The starting design is an 85-residue minibinder that lays its first and third helices against a TOBE domain-containing protein from Flavobacteriaceae. All structures and binding effects described here are computed, and none comes from an experiment.

Target sequence: MNELSGRIKEIKKSKSISLVKVQVEELLFSAIVIDTPETAPYLKINNPVKVVFKETEVVIALEKHLPISLQNRMEGKINAIDKDELLCRLTIETNVGIITSIITANAVNQLNLKEGQRICAMVKTNEIMLYHD

Starting binder sequence: GEVLVVGEDGNPSFEEVLRGLRYYINNRKRVRIYVSPEALEKFSDDEKRILALGLAQALFFAEIELDSEQLRDLEELRREASPDL

Folding the sequences together gives this model.
């Protein structure tokens, strides 16, 4: 499970949901939540929140600027690859913190991923959860 | 604590269902939600999409909290809603 501390910088509501921008270090994360500022008091500019996302939802790309819909993109370096028969767990050092990704061993092999390699970790907007106290 | 029950007769409104999902997501207090196929058919396409998103987020929170009872309750709602999601 990945968890990064940030602050809310933008909230755009539509009907029953909101698109929330969260600043974590130099990166602005996008998340969709099923609340509005009227239904959830924590949805205020500059409020602290945690950006939370599953290791299994982290996509690995070899470069940042791909024409794909993944909005949350974290450039980083692979620090470790823990290999199992079918799955690999990557530990990635990024400018927003250390994150982990679980992808198949086939994907690691096809992309020729190695420790020390620079890559881009990507997560869909709707796979980001906001955790507040 | 008590479990919040929504739609016990199987015929809740979309707003009642959404309030139940928000209750869990925001307070981490257990909820049980019942939606019949007939009730689900009354929801608009947009409402069904919001329900699917909210359910995915509620399931995620149940997994990270290791709350097996809440996870089972939310999986039951997902099964009841799956034909139209």
């Amino acid at each position: 499970m990945n968890e990064l501390s940030g602050r809310i910088k933008e909230i755009k509501k539509s009907k029953s949901i909101s698109l929330v921008k969260v600043q974590v270090e130099e990166l602005l994360f996008s998340a969709i939540v099923i609340d509005t500022p009227e239904t959830a008091p924590y949805l205020k500019i500059n409020n602290p929140v945690k950006v939370v996302f599953k290791e299994t939802e982290v996509v690995i790309a070899l470069e940042k600027h791909l024409p794909i819909s993944l909005q949350n993109r974290m450039e980083g370096k692979i620090n470790a690859i823990d290999k199992d028969e079918l799955l690999c767990r990557l530990t990635i050092e990024t400018n927003v913190g250390i994150i982990t990704s679980i992808i198949t061993a086939n994907a690691v092999n096809q992309l020729n991923l190695k420790e020390g390699q620079r890559i881009c970790a990507m997560v869909k907007t709707n796979e980001i959860m906001l955790y507040h106290d | 604590g008590e479990v919040l029950v929504v739609g016990e007769d199987g015929n809740p409104s979309f707003e009642e269902v959404l309030r139940g999902l928000r209750y869990y997501i925001n307070n981490r207090k257990r909820v049980r939600i019942y939606v019949s196929p007939e009730a689900l058919e009354k929801f608009s396409d947009d409402e069904k999409r919001i329900l699917a998103l909210g359910l995915a987020q509620a399931l995620f929170f149940a997994e990270i909290e290791l709350d097996s009872e809440q996870l089972r309750d939310l999986e039951e709602l997902r099964r009841e809603a799956s034909p139209d999601l």

On the binder's first helix, Leu18 and Ile25 rest against target Ile34, Arg22 forms a salt bridge with target Asp35, and Asn26 hydrogen-bonds to target Asp35 and His132. On the third helix, Leu53 also meets target Ile34, while Gln57, Phe60 and Phe61 gather around target Met129. To either side, binder Asp46 and Glu63 pair with target Lys15 and Lys54, respectively. Every substitution is in the binder, and each mutant is built from and compared with the best design so far, called the reference.

Q: What happens when Asp46 to Asn, Gln57 to Lys and Ile64 to Ala are combined?

A: Predicted affinity rises, and this mutant becomes the reference. Lys57 keeps glutamine's hydrogen bond to the backbone of target Ile32 and also reaches the backbone at Asn126 and Ile128, whose carbonyl oxygens suit an ammonium group. Asn46 gives up the salt bridge to target Lys15, and Ala64 only grazes target Met1. The new bonds may outweigh these losses, but no substitution is tested alone.

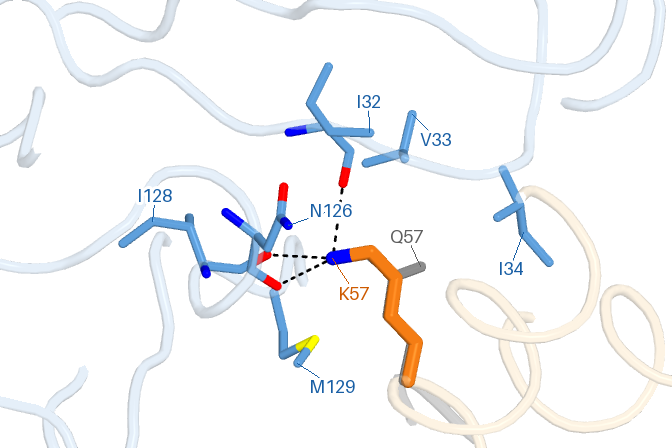
Gln57 to Lys, with the old side chain gray, the new one orange, and target residues including Ile32, Asn126 and Ile128 blue. In every panel, a dashed line is a polar contact in that particular model; the discussion ignores those that don't recur across predictions.

Q: How do Phe14 to His, Gly54 to Trp and Phe60 to Asp fare?

A: Predicted affinity falls sharply. No reliable bound structure emerges, so only the old contacts offer clues. Phe60 lay against target Met1, Val52, Phe53, Lys54 and Met129, a largely nonpolar patch that probably suits a carboxylate poorly. Tryptophan may also crowd target Ile34.

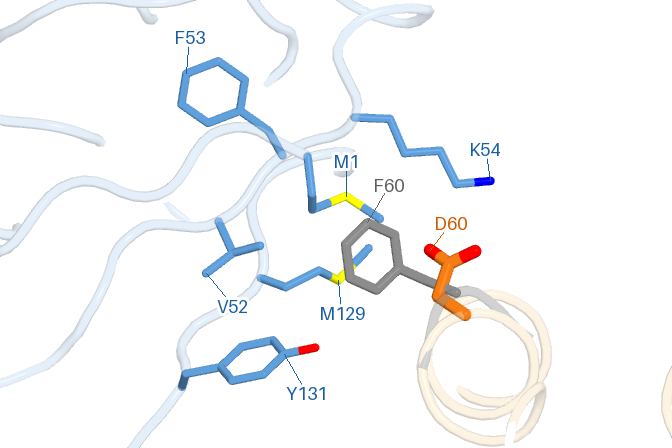
Phe60 to Asp, overlaid on the reference pose, near target Met1, Val52 and Met129.

Q: What follows from Asn26 to Ser with Lys57 to Val?

A: The pair is predicted to be strongly deleterious, and the binder's placement becomes uncertain. Valine's side chain cannot replace lysine's hydrogen bonds to the target backbone, and serine may be too short to reach target Asp35 and His132.

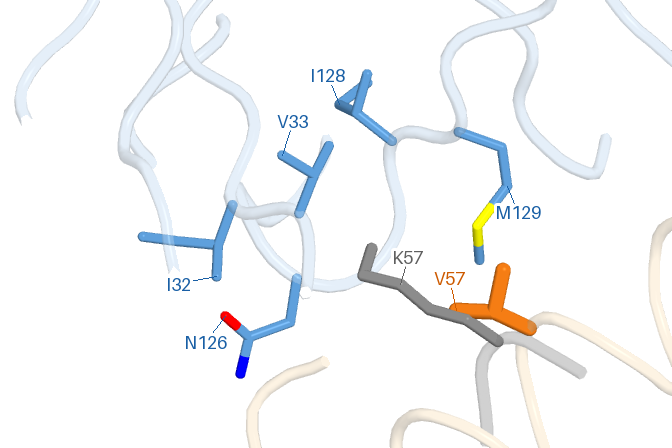
Lys57 to Val, overlaid on the reference pose, near target Ile32, Asn126 and Ile128.

Q: What is the effect of Glu8 to Pro and Leu21 to Phe?

A: Predicted affinity drops steeply, with no dependable model of the complex. Glu8, in a loop, had no lasting contact with the target, and Leu21, on the first helix, only brushed target Ile34. These contacts do not explain the loss.

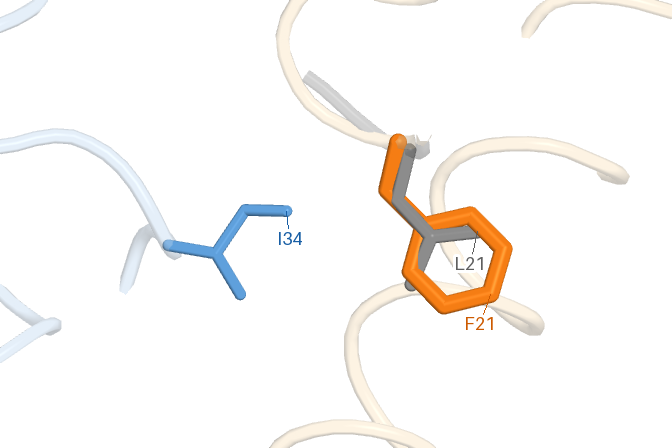
Leu21 to Phe beside target Ile34.

Q: How does a mutant with Ile25 to Val and Ile50 to Val compare?

A: It is predicted to be neutral, so the reference stays. Val50 still rests on target Ile17, whereas Val25 draws back from target Ile34, and Arg22 loses its salt bridge to target Asp35. This modest trimming of nonpolar side chains appears tolerable.

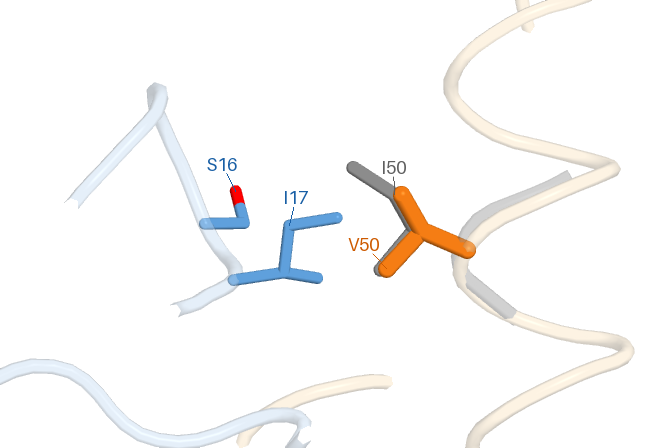
Ile50 to Val beside target Ser16 and Ile17.

Q: What comes of Arg22 to Gln, Ile25 to Leu and Phe61 to Leu?

A: Predicted affinity falls. Both leucines keep their predecessors' partners, target Ile34 for position 25 and target Met129 and Tyr131 for position 61. Gln22 still bonds to the backbone of target Ile34 but loses arginine's contacts with target Ser16, Asp35 and Thr39. That shorter reach is a plausible cause, although binder Leu18 and Asn26 also lose contacts.

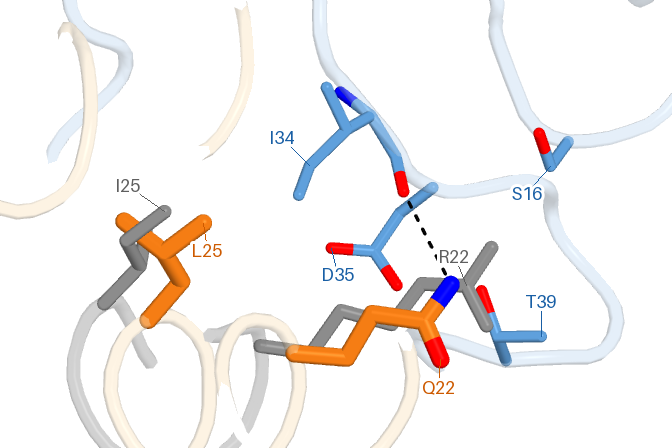
Arg22 to Gln and Ile25 to Leu, with target Ser16, Ile34, Asp35 and Thr39.

Q: What about Ile25 to Ala, Leu53 to Ile and Phe60 to Tyr?

A: Together they are predicted to be highly deleterious, leaving the binding mode unresolved. Ile25 and Leu53 both leaned on target Ile34, so shrinking one and reshaping the other may loosen that packing. Tyrosine meanwhile brings a hydroxyl to the mostly nonpolar patch around target Met129.

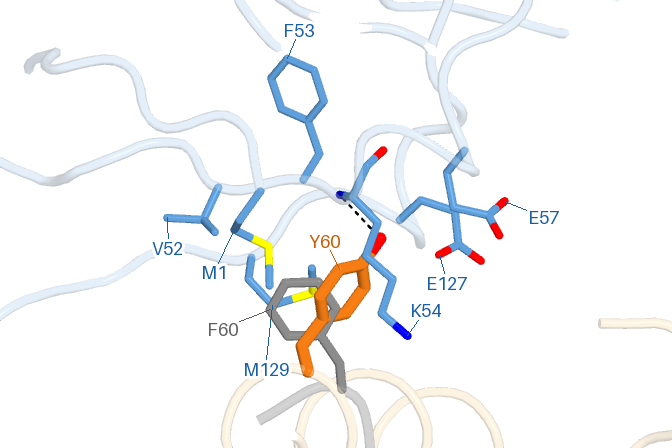
Phe60 to Tyr among target Met1, Val52, Phe53 and Met129.

Q: What if Phe60 to Tyr is paired with Phe14 to His?

A: Predicted affinity again falls a long way, and the binder cannot be placed with confidence. Phe14 only skimmed target Ser16, which points suspicion toward the cost of burying tyrosine's hydroxyl. However, His14 also appeared in an earlier unfavorable mutant and cannot be cleared.

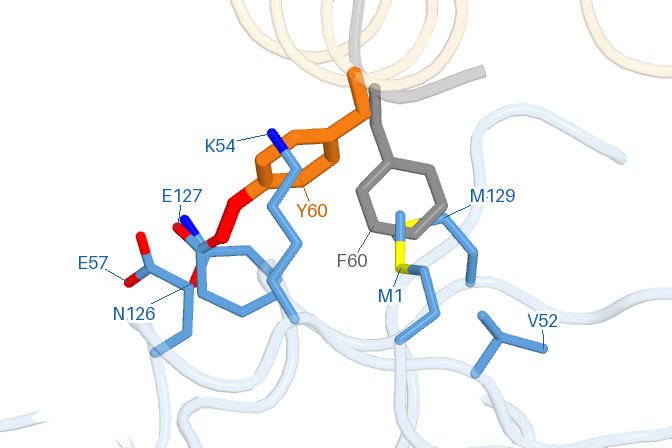
Phe60 to Tyr near target Met1, Lys54, Glu127 and Met129.

Q: How does the design respond to Glu15 to Arg, Phe60 to Tyr and Ala64 to Glu?

A: A large loss of affinity is predicted, without a trustworthy bound structure. Binder Glu15 and Ala64 made only glancing contacts, the former with target Ser16 and the latter with target Met1 and Tyr131. The case against Tyr60 grows, though either charge change could contribute.

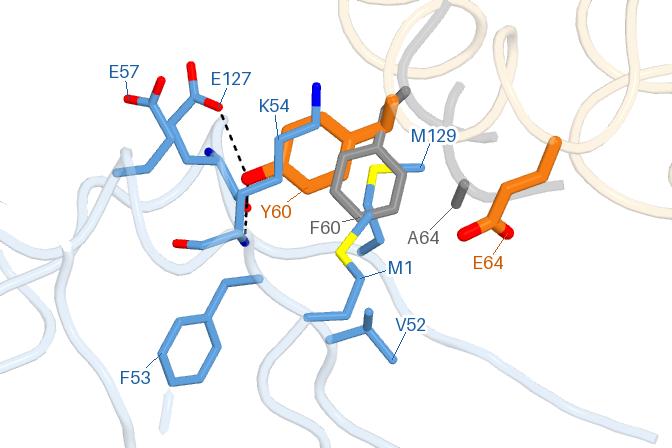
Phe60 to Tyr and Ala64 to Glu, with target Met1, Lys54 and Met129.

Q: What results from Arg22 to Gln, Leu53 to Trp and Phe60 to Val?

A: The combination is predicted to be severely deleterious, and its geometry is uncertain. Glutamine removes the charge that paired with target Asp35, tryptophan may be too bulky beside target Ile34, and valine may fall short of target Met129.

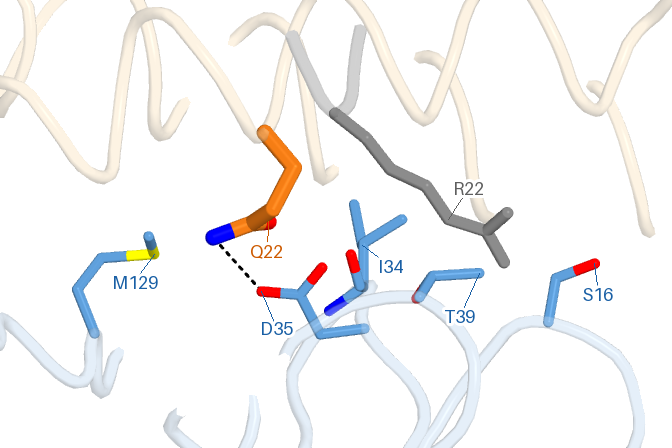
Arg22 to Gln near target Ser16, Ile34, Asp35 and Thr39.

Q: What happens with Leu21 to Phe and Leu66 to Arg?

A: Predicted affinity rises sharply, and both substitutions enter the reference. The contacts do not show why: Phe21 touches target Ile34 as lightly as leucine did, and loop position 66 has no steady target partner before or after. An effect on the binder's own fold is possible. Phe21 fared very differently alongside Pro8, a warning against judging a substitution from one combination.

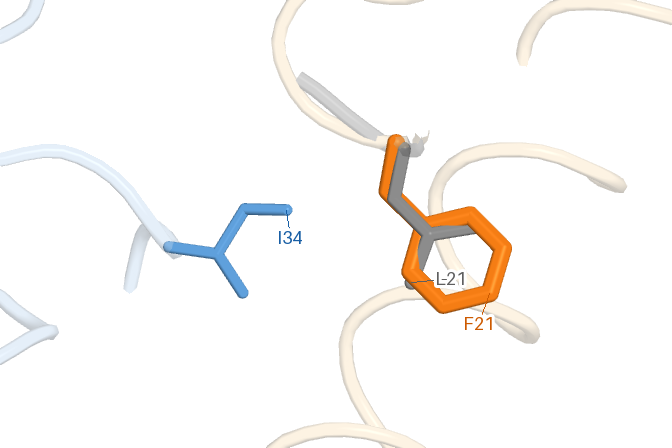
Leu21 to Phe next to target Ile34.

Q: How do Leu18 to Thr, Arg28 to Leu and Glu63 to Asp affect the design?

A: They lower predicted affinity greatly, and no convincing pose is found. Leu18 lay against target Ile34, loop residue Arg28 against target Tyr131, and Glu63 paired with target Lys54. Each replacement is shorter, so lost reach is a reasonable guess, even where the charge is conserved.

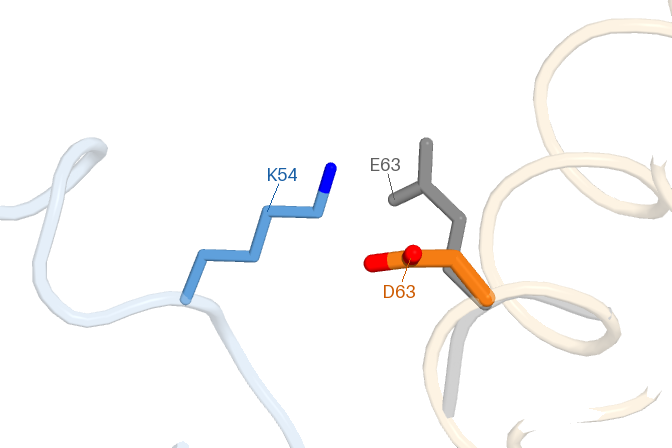
Glu63 to Asp, overlaid on the reference pose, beside target Lys54.

Q: What is the outcome of Glu8 to Pro, Ala52 to Leu and Phe60 to Leu?

A: Predicted affinity is essentially unchanged, and the reference is kept. Binder positions 8 and 52 still make no lasting target contact. Leu60 leaves target Met1, Val52 and Lys54 but keeps Met129 and gains Glu127, while Ala64 replaces Lys57 against target Met129. Position 60 apparently does not need an aromatic ring.

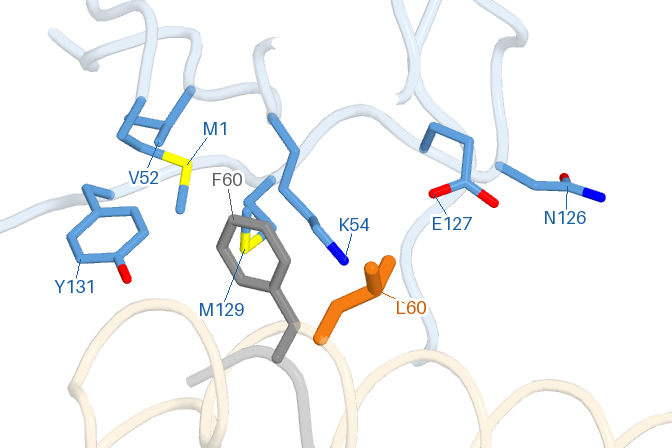
Phe60 to Leu among target Met1, Val52, Glu127 and Met129.

Q: What if Phe60 to Leu comes with Asn46 to Asp and Gly54 to Ser?

A: This mutant is predicted to be beneficial, and all three substitutions carry forward. Asp46 restores the salt bridge with target Lys15, and Ser54 settles against target Ile34, although Leu18 loses its contact there. Leu60 again meets target Glu127 and Met129. Because it also appeared in a neutral mutant, the gain may come from the other two, but neither is isolated.

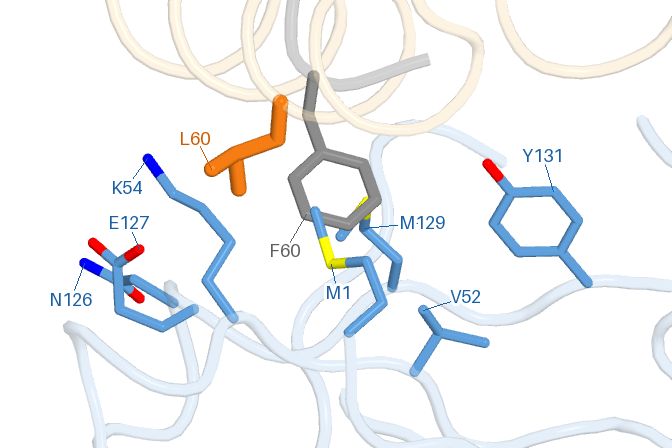
Phe60 to Leu near target Lys54, Glu127 and Met129.

Q: What do Ser54 to Gly and Lys57 to Gln do together?

A: Their predicted effect is neutral, so the reference stands. Gln57 bonds to the target backbone at Ile32 but no longer at Asn126 or Ile128. Gly54 has little contact with target Ile34, which Leu18 regains. Neither serine's packing nor lysine's extra bonds seem essential in this setting.

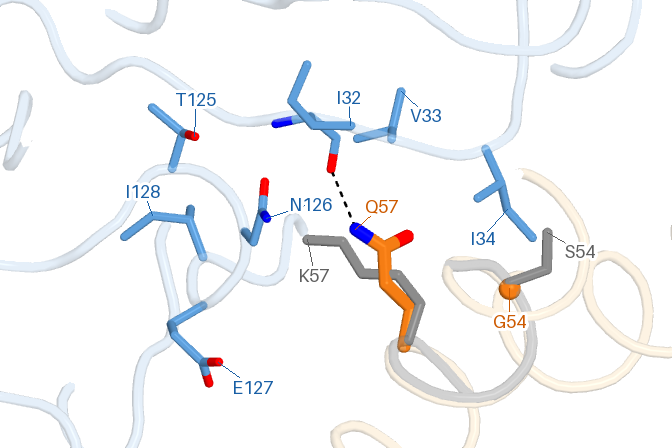
Lys57 to Gln and Ser54 to Gly, with target Ile32, Ile34, Asn126 and Ile128.

Q: And Ser54 to Gly with Lys57 to Ser and Gln70 to Met?

A: Predicted affinity falls steeply. Ser57 makes none of lysine's hydrogen bonds to the target backbone, and Asn26 loses its bond to target His132. Gly54 was tolerated in the previous mutant, and position 70, on the fourth helix, has no stable target contact. The likeliest inference is that position 57 needs a donor long enough to reach target Ile32.

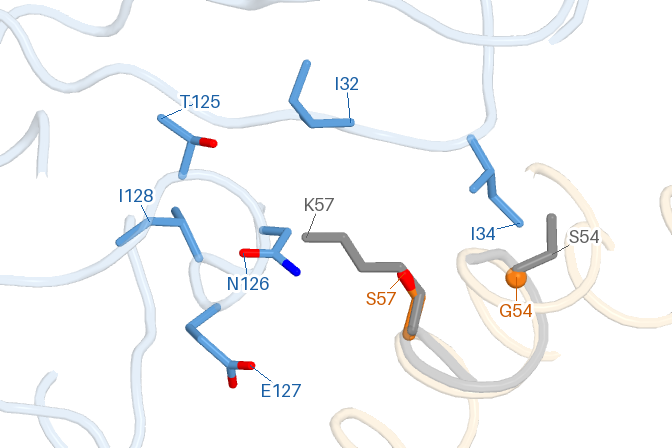
Lys57 to Ser and Ser54 to Gly, with target Ile32, Ile34, Asn126 and Ile128.

Q: How do Leu53 to Tyr, Ser54 to Tyr and Leu60 to His turn out?

A: They are predicted to be strongly deleterious, and the complex cannot be modelled reliably. Leu53 fitted against target Ile17 and Ile34, with Ser54 alongside, so two large rings may overfill that space. Histidine also offers target Met129 a more polar partner than leucine did.

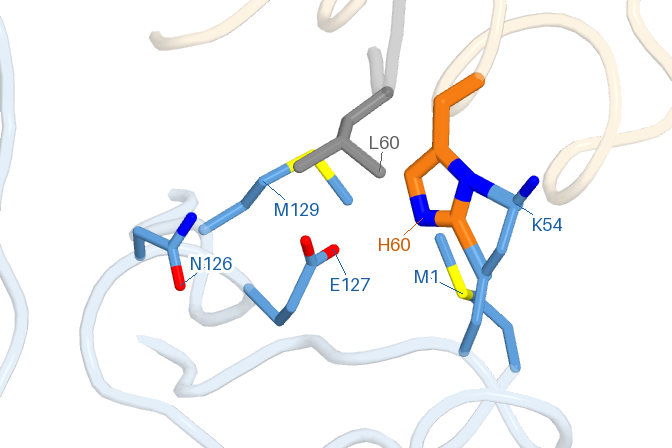
Leu60 to His near target Glu127 and Met129.

Q: What follows from Lys57 to Gln and Ala64 to Asp?

A: There is a large fall in predicted affinity. Gln57 again keeps only the bond to target Ile32, which was tolerated earlier, so Asp64 is the stronger suspect. It gains a hydrogen bond to target Tyr131, but leaves target Met129 and puts a negative charge near target Glu3, where repulsion is likely. Binder Asn26 and Ile50 also lose contact with target His132 and Ser16, respectively.

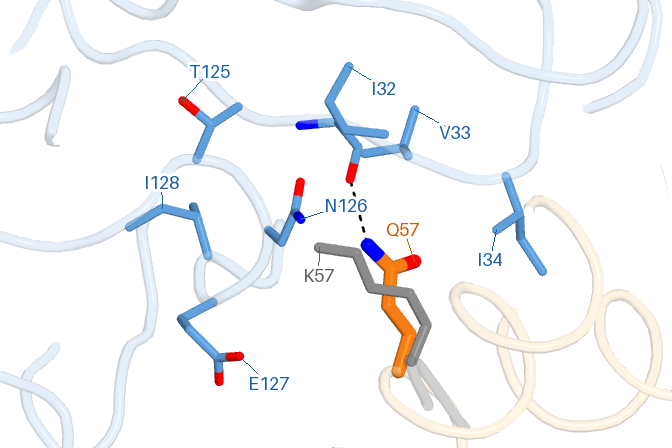
Lys57 to Gln near target Ile32, Asn126 and Ile128.

The best design overall is the reference formed by adding Asn46 to Asp, Gly54 to Ser and Phe60 to Leu. Its predicted affinity is far above that of the starting design, from which it differs by Leu21 to Phe, Gly54 to Ser, Gln57 to Lys, Phe60 to Leu, Ile64 to Ala and Leu66 to Arg.

Final binder sequence: GEVLVVGEDGNPSFEEVLRGFRYYINNRKRVRIYVSPEALEKFSDDEKRILALSLAKALLFAEAERDSEQLRDLEELRREASPDL

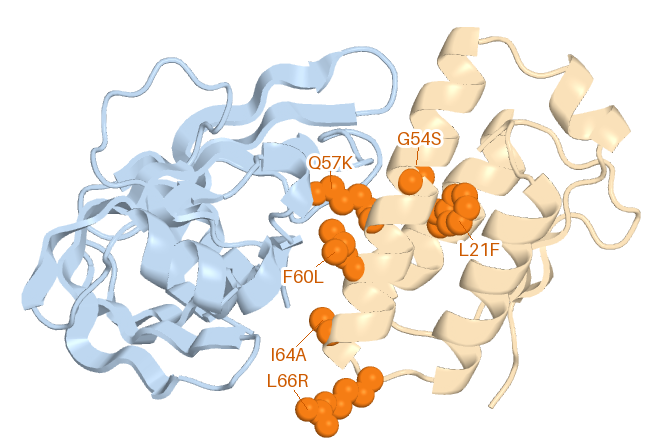
The final complex, with the target pale blue, the binder pale orange, and side chains that differ from the start as orange spheres.

The predictions favor a binder that covers two nonpolar areas of this target. Around target Ile34 and Ile17, they favor medium aliphatic side chains at binder positions 25, 50 and 53, with a small residue, serine or glycine, at 54. Around target Met129, they favor leucine or phenylalanine at 60, supported by Phe61 and an uncharged residue such as alanine at 64.

Among polar contacts, the predictions favor a long donor at binder position 57, lysine or glutamine, to reach the target backbone. The best design also keeps Arg22 and Asn26 facing target Asp35, and Asp46 and Glu63 facing target Lys15 and Lys54. Binder Phe21 and Arg66 are favored as a pair, for reasons the contacts do not reveal.

The predictions argue against short side chains at binder position 57, large aromatics at 53 and 54, acids at 64, and aspartate, histidine, tyrosine or valine at 60. Each of these was tried only alongside other substitutions, so the patterns that recur across mutants deserve the most weight.